Client: The target is a bacterial NADH:flavin oxidoreductase / NADH oxidase family protein: MQIVYGGFMTTFNVGERTIWGPSTMQNEVTGTWAKEITKDEIKYLVNAYAQAALRIKKSGFNGVEIHGGHGYLLSQFLSPYYNKRRDEYGGNIGNRGRIIFEIYEAIREKVGKSFPILIKLNSADYVKEGGLTQEDSLYVAKKLADLGISAIEVTGGNESIKEVADNNLGAARTKVVISRDRESYFKDYASKLSSMVDIPIILIRGNRHLDVMEDILKNTKIQYFTLSRPLTAEPDLINKWCSGDRKKVKCVSCNKCYSTPGKRCIFSFS

The starting design is a 75-residue minibinder: MPFFDYMARPGQIDPLNDDEITPGPSLIFRPTADLDLTRTSRKIYTLASGRKITISVRVTDRDGRVVLRVDIRYE

Predicted complex (target, then binder):
Amino acid sequence: MQIVYGGFMTTFNVGERTIWGPSTMQNEVTGTWAKEITKDEIKYLVNAYAQAALRIKKSGFNGVEIHGGHGYLLSQFLSPYYNKRRDEYGGNIGNRGRIIFEIYEAIREKVGKSFPILIKLNSADYVKEGGLTQEDSLYVAKKLADLGISAIEVTGGNESIKEVADNNLGAARTKVVISRDRESYFKDYASKLSSMVDIPIILIRGNRHLDVMEDILKNTKIQYFTLSRPLTAEPDLINKWCSGDRKKVKCVSCNKCYSTPGKRCIFSFS
Amino acid sequence: MPFFDYMARPGQIDPLNDDEITPGPSLIFRPTADLDLTRTSRKIYTLASGRKITISVRVTDRDGRVVLRVDIRYE
């Protein structure tokens, strides 16, 4: 089960509640205003994460995942683009990551030493200027590993920033994966991280063909992959792989399934 | 303890508003593992309000196809 606070990525009932962010700012894409969260409100939020994790454990789930990517609140704290704080939660990467380290420790205290705690972490924002860099992301990831996080799921991009870098590594939901060389497109960062830490690294985004993932397994320390959209388009995909069918994957990464009732692939015609 | 061969992730909760769960099924797996994909999971999640939710995760359908489905029932 994943735990996420949207911050100014939130679009529902915006005028009826206070939306928190690291600094007072308007989301350029959603138009939502965030109010700078106070230190006391941070303490409240950190405890809310820990209490949610305890409820997940008590329900019999095998682990919890913190969402630290895609421009949601924790990703906003990591990003110098959104985090303009002048206290111990802003400035250098140690400060920008502080809320994540506090959330991790609060969850660990509630769930105990053996319960799996994972994080989905941005490898970078991949914007022209002012975003989270890979170097700063590696600092956060290494510190979380030293603190005892169980695994890191590598992602990237920021859905709230319009000016993306020329490498086409924007928000994962907006990427089109039409060739094998564009598949598993956070693999270079994930490979580097997997050599720096002893915990499992999970690669999400653009995973399509099994032979591409097998090459990554052979040539890196990455051990795990995440599928979502490919299973929506092709529910029997893993059964085909187990039977030796490695042919073209149907998912083209268009994201049109998210606008259908029940998340159906629009190319599943008859 | 051995690390998992696969894990189904049913969805998301907001720590400040957990009166509902946002479905978002995904599968984390090792491509070279011998995967047992026949598992069905049913969990009773108690919200901060005390309301109970049954979350059912199915990795296969009745025909043995891999189907990641999340069903949420409020009680």

Where do they meet?

Consultant: Binder G11 and I13 pair backbones with the target strand carrying Q2 and V4, while binder P15 and L16 lie against target Y5 and a nearby helix. Binder L27 and F29 pair with another target strand, at L227 and F225. All structures and binding outcomes here are computed predictions rather than measurements.

Client: Up, down or flat: how does D14->E/F29->L affect binding?

Consultant: Far down, by prediction. Binder D14 only grazes target V4 and Y5, whereas binder F29 nestles among target M213, F225, L227 and W241. The variant cannot be placed reliably. Losing the aromatic ring is a plausible cause, but this round cannot separate the changes.

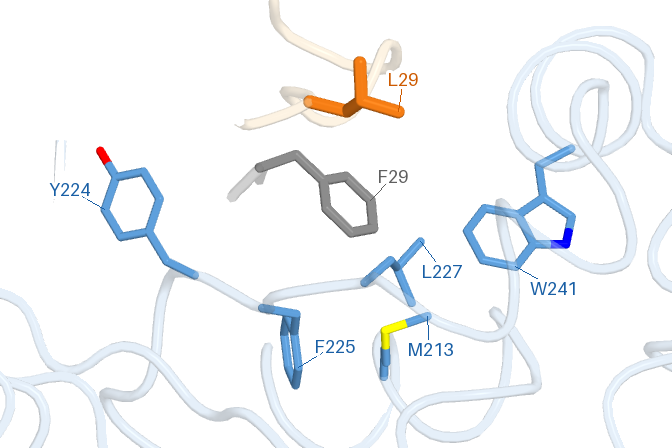
F29->L overlaid on the earlier pose, with the old side chain gray, the new one orange, and target residues including M213, F225 and W241 blue. Throughout, dashed lines are the polar contacts of just the one model drawn; the text goes by what most predictions agree on, which may be fewer bonds.

Client: What does D18->E/L27->A do to affinity?

Consultant: It leaves predicted affinity about the same, so neither change is kept. Glutamate preserves the salt bridge to target R55. Alanine gives up leucine's contact with target L231 but retains the backbone hydrogen bond to target L227, suggesting that this side-chain packing is dispensable.

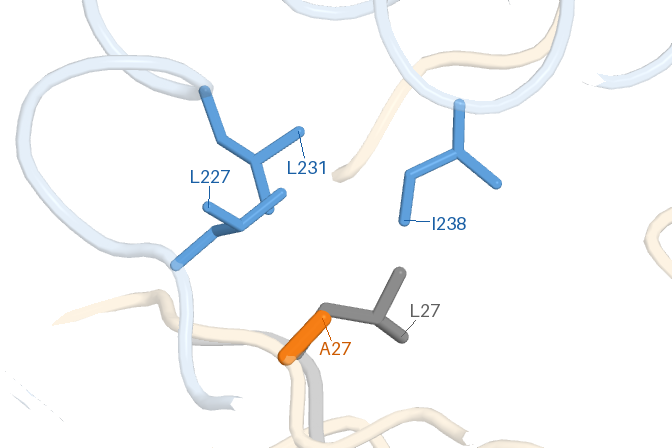
L27->A beside target L227, L231 and I238.

Client: By your best estimate, does I13->D/I44->L strengthen, weaken or preserve binding?

Consultant: It weakens binding greatly in the model, leaving no dependable pose. Binder I13 rests against target M1, I3, A52 and I56, while binder I44 bonds to target S59 through its backbone. Burying a charge in that greasy patch is probably costly, though I44->L may contribute.

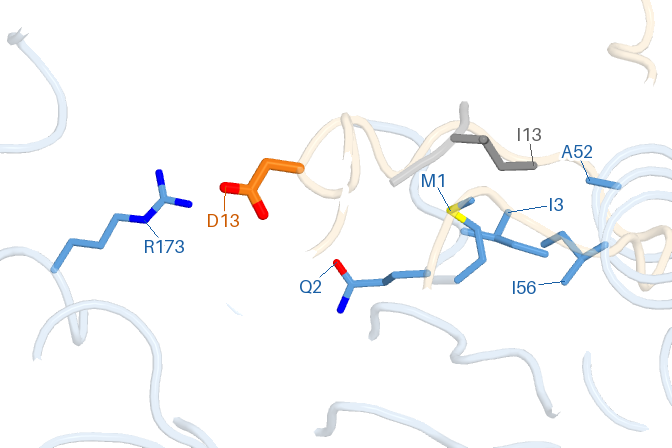
I13->D overlaid on the earlier pose, near target M1, I3, A52 and I56.

Client: If A48->R were made, would binding suffer?

Consultant: No, it is predicted to hold steady, and the change is set aside. Alanine just brushes target R55; arginine lies against it and hydrogen-bonds to target Y44. Repulsion between the positive charges may cancel the gain.

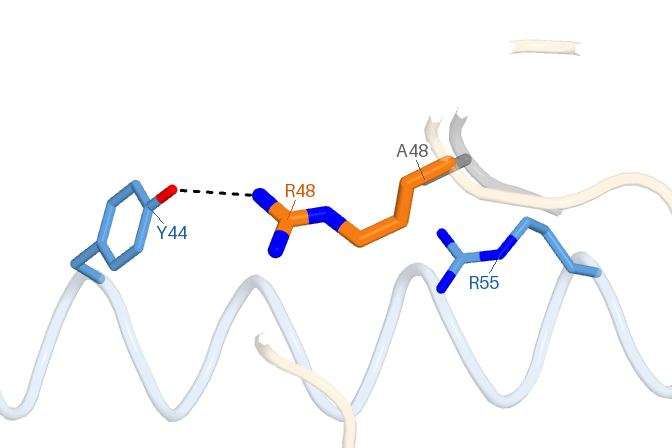
A48->R with target Y44 and R55.

Client: Is binding up, down or flat with D18->M?

Consultant: Flat, as modelled, so aspartate stays. Methionine trades the salt bridge with target R55 for contact with target A52. Since aspartate, glutamate and methionine all appear tolerated, the bridge seems replaceable.

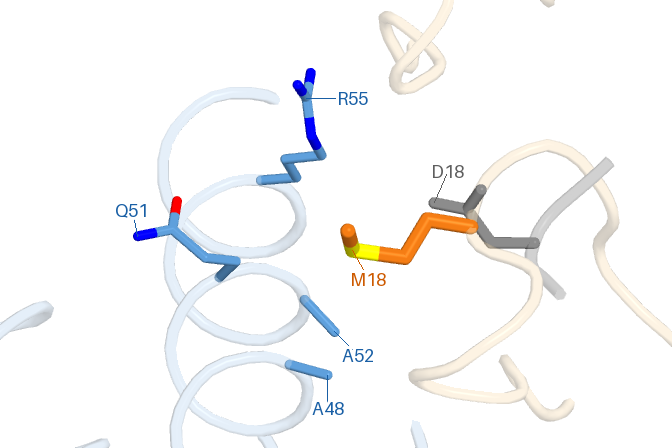
D18->M near target A48, Q51, A52 and R55.

Client: What does I13->A do to affinity?

Consultant: It leaves computed affinity essentially alone and is not kept. Alanine loses the packing against target M1, I3, A52 and I56, yet its backbone still bonds to target Q2 and V4. Strand pairing apparently matters more here than bulk.

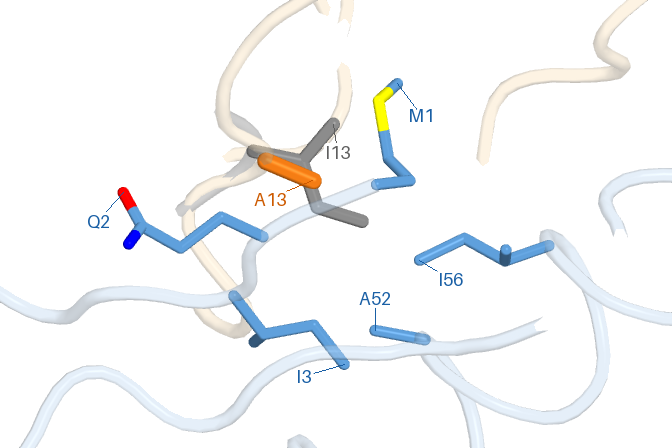
I13->A among target M1, Q2, I3, A52 and I56.

Client: Would you estimate that I13->A/F29->H strengthens, weakens or preserves binding?

Consultant: It sharply weakens predicted binding, and the pose becomes uncertain. Because I13->A alone is tolerated, suspicion falls on F29->H, or on the combination. Histidine is smaller and more polar than phenylalanine, probably a poor match for the hydrophobic pocket around target M213, F225 and W241.

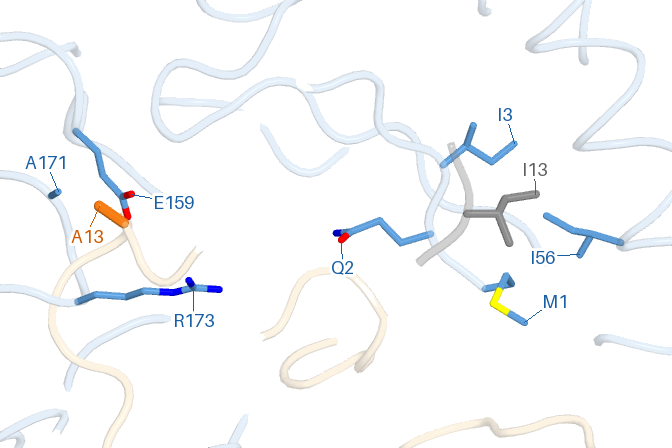
I13->A overlaid on the earlier pose, near target M1, Q2, I3 and I56.

Client: Would binding suffer with R65->L?

Consultant: No, it is expected to hold steady. Both side chains rest on target D236, and arginine forms no salt bridge there, so its charge seems to add little. The starting sequence remains the best design so far.

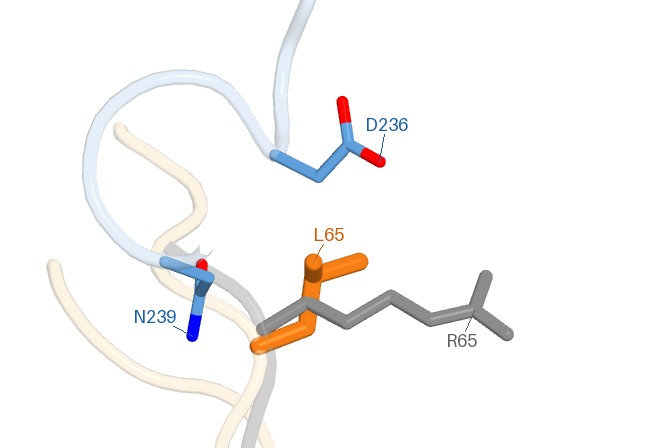
R65->L beside target D236 and N239.

Client: Up, down or flat for G24->L?

Consultant: Up, by prediction, making this the best design so far and the basis for the next round. Glycine has no consistent target contact, and leucine only skims target K263, so the contacts do not explain the gain. Replacing a flexible glycine might steady the loop leading into the binder strand.

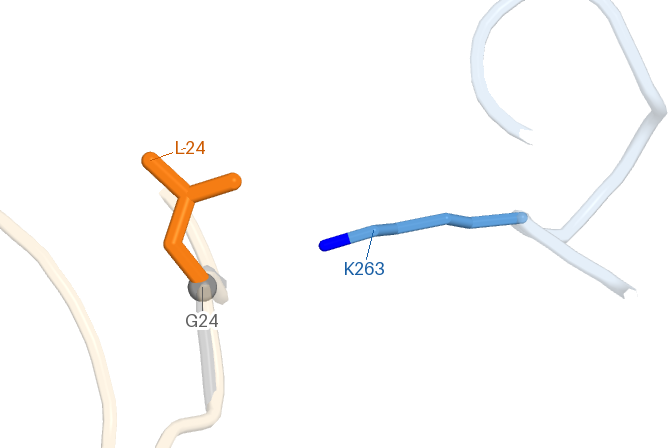
G24->L near target K263.

Client: What does I28->L/P31->I do to affinity?

Consultant: It reduces modelled affinity, so both are dropped. Binder position 28 keeps target T226 but loses I202 and Y224. Position 31 keeps target L217 and F225, adding L210, M213 and a backbone bond to Q223. Meanwhile, binder F29 loses touch with target M213 and W241. The added contacts may come at the expense of more valuable ones, though neither change is isolated.

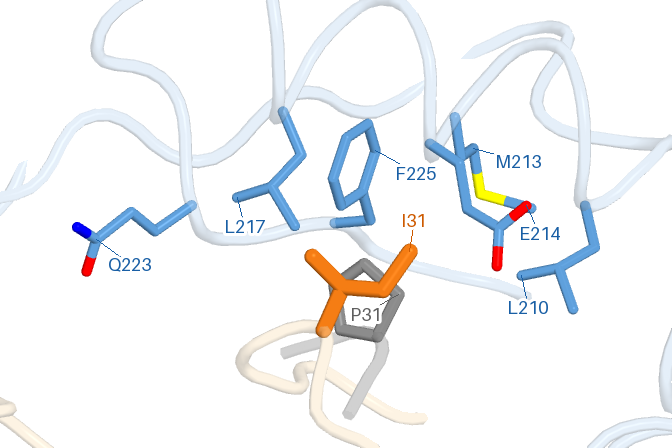
P31->I among target L210, M213, L217, Q223 and F225.

Client: What is your estimate for L27->R/A48->V: stronger, weaker or preserved binding?

Consultant: Weaker, by this prediction, and neither is kept. Arginine retains the bond to target L227 and the packing on L231, while valine, like alanine, hardly reaches target R55. Binder L37 loses target I238. A charge beside hydrophobic residues may be unwelcome, but the contacts give no clear cause.

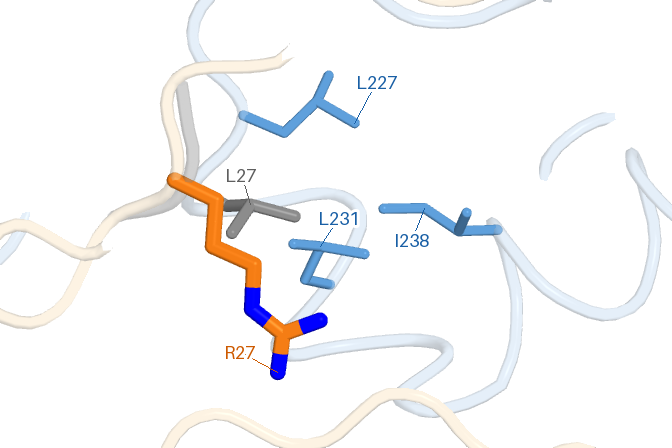
L27->R beside target L227, L231 and I238.

Client: If P10->S/G11->E were made, would binding suffer?

Consultant: Yes, predicted binding suffers, so the pair is discarded. Serine loses proline's contact with target M1 and only grazes target F61. Glutamate keeps glycine's backbone bond to target Q2 and now lies against M1 and F61. Either lost proline rigidity or a charge against nonpolar groups could be responsible.

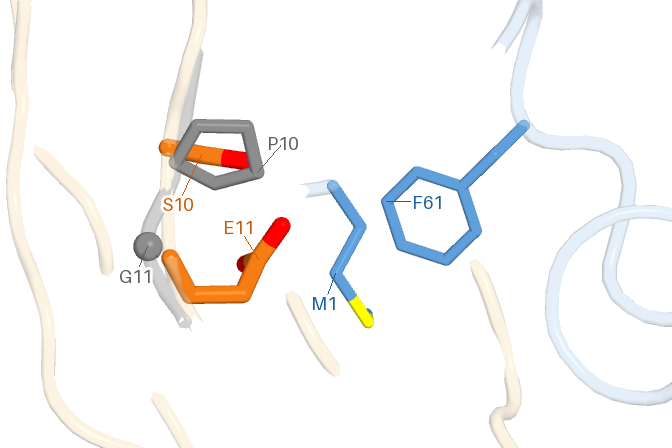
P10->S/G11->E with target M1 and F61.

Client: With G24->L in place, does A48->R send binding up, down or flat?

Consultant: Flat again in the model, so alanine stays. Arginine once more bonds to target Y44 while sitting close to positive R55 on the target. An extra hydrogen bond need not bring a net benefit.

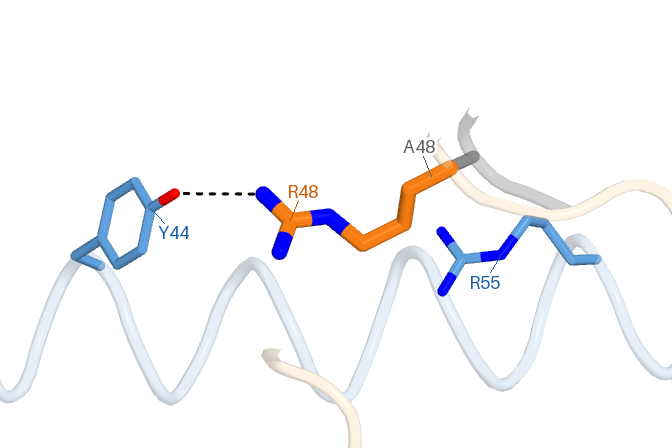
A48->R beside target Y44 and R55.

Client: What does L16->D do to affinity?

Consultant: It reduces predicted affinity and is rejected. Leucine fits against target Y5, W20, Y44 and L45. Aspartate keeps Y5 and hydrogen-bonds to Y44 but loses W20 and L45. This largely aromatic patch appears to prefer hydrophobic cover to a short, charged group.

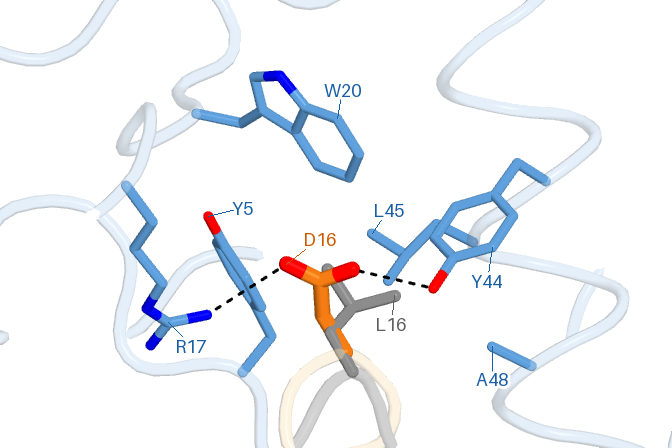
L16->D among target Y5, W20, Y44 and L45.

Client: Do you expect P15->W/L47->W to strengthen, weaken or preserve binding?

Consultant: To weaken it, as computed, so neither carries forward. At binder position 15, tryptophan exchanges target I3 for L45; at 47, it reaches target I56, where leucine only brushed R55. However, binder L16 loses target W20, Y44 and L45. The added bulk may dislodge that useful leucine, although the two changes cannot be judged separately.

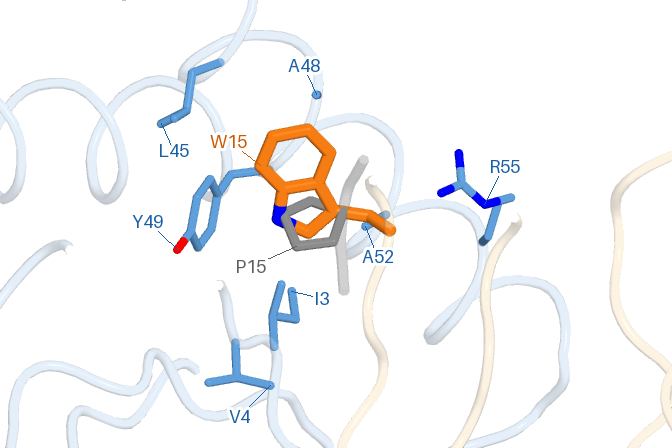
P15->W near target I3, L45, A48 and Y49.

Client: Would D14->P make binding suffer?

Consultant: Yes, severely, by prediction, and aspartate stays. The variant has no trustworthy pose, although binder D14 scarcely meets target V4 and Y5. Proline restricts the backbone and removes its amide hydrogen, which may distort the link between binder I13's strand pairing and the packing of P15 and L16.

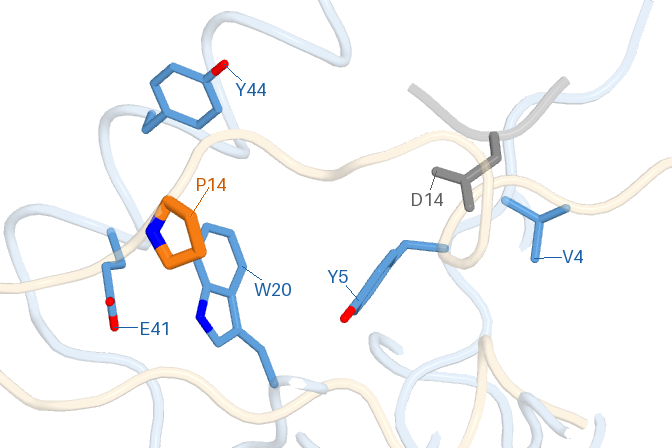
D14->P overlaid on the earlier pose, near target V4, Y5, W20 and Y44.

Client: Up, down or flat: how does K43->R/L47->K affect binding?

Consultant: Up, as predicted, and both changes are kept. Arginine preserves lysine's hydrogen bond to the target G60 backbone and its packing on G60 and F61. Binder position 47 still only skims target R55, while binder I21 regains target M1. That contact also returns in variants predicted to be weaker, so the cause is unclear and neither change earns sole credit.

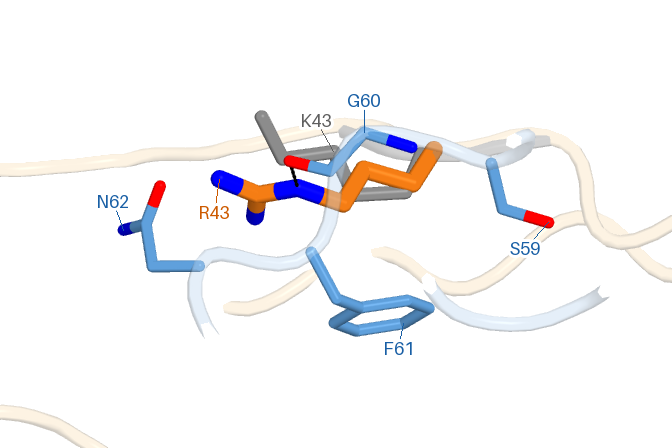
K43->R beside target S59, G60, F61 and N62.

Client: Which design is best overall?

Consultant: The one carrying G24->L/K43->R/L47->K, which has a confidently modelled interface and is predicted to bind far better than the start: MPFFDYMARPGQIDPLNDDEITPLPSLIFRPTADLDLTRTSRRIYTKASGRKITISVRVTDRDGRVVLRVDIRYE

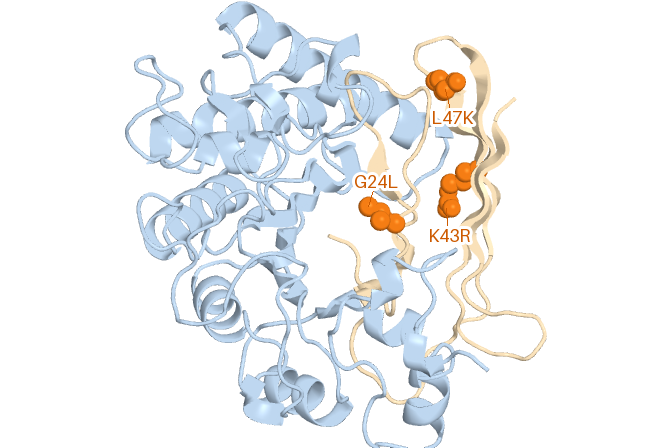
The whole final complex, with the target pale blue, the binder pale orange and the side chains of G24->L/K43->R/L47->K as orange spheres.

Client: What does this target want from a binder?

Consultant: The predictions favor backbone pairing with both target strands, through binder positions 11 and 13 and positions 27 and 29, supported by hydrophobic packing. On the binder, that means leucine at 16 and probably phenylalanine at 29, with P10, G11, P15, I28 and P31 best left alone, though the evidence for those comes from paired changes. They also favor leucine at 24, and arginine at 43 together with lysine at 47. Alanine is tolerated at 13 and 27, and positions 18, 48 and 65 accept quite different side chains.

They disfavor aspartate at 16 and proline at 14. Less certainly, they argue against charges at 11, 13 or 27, smaller or more polar residues at 29, and new packing that pulls binder L16 or F29 away from its partners.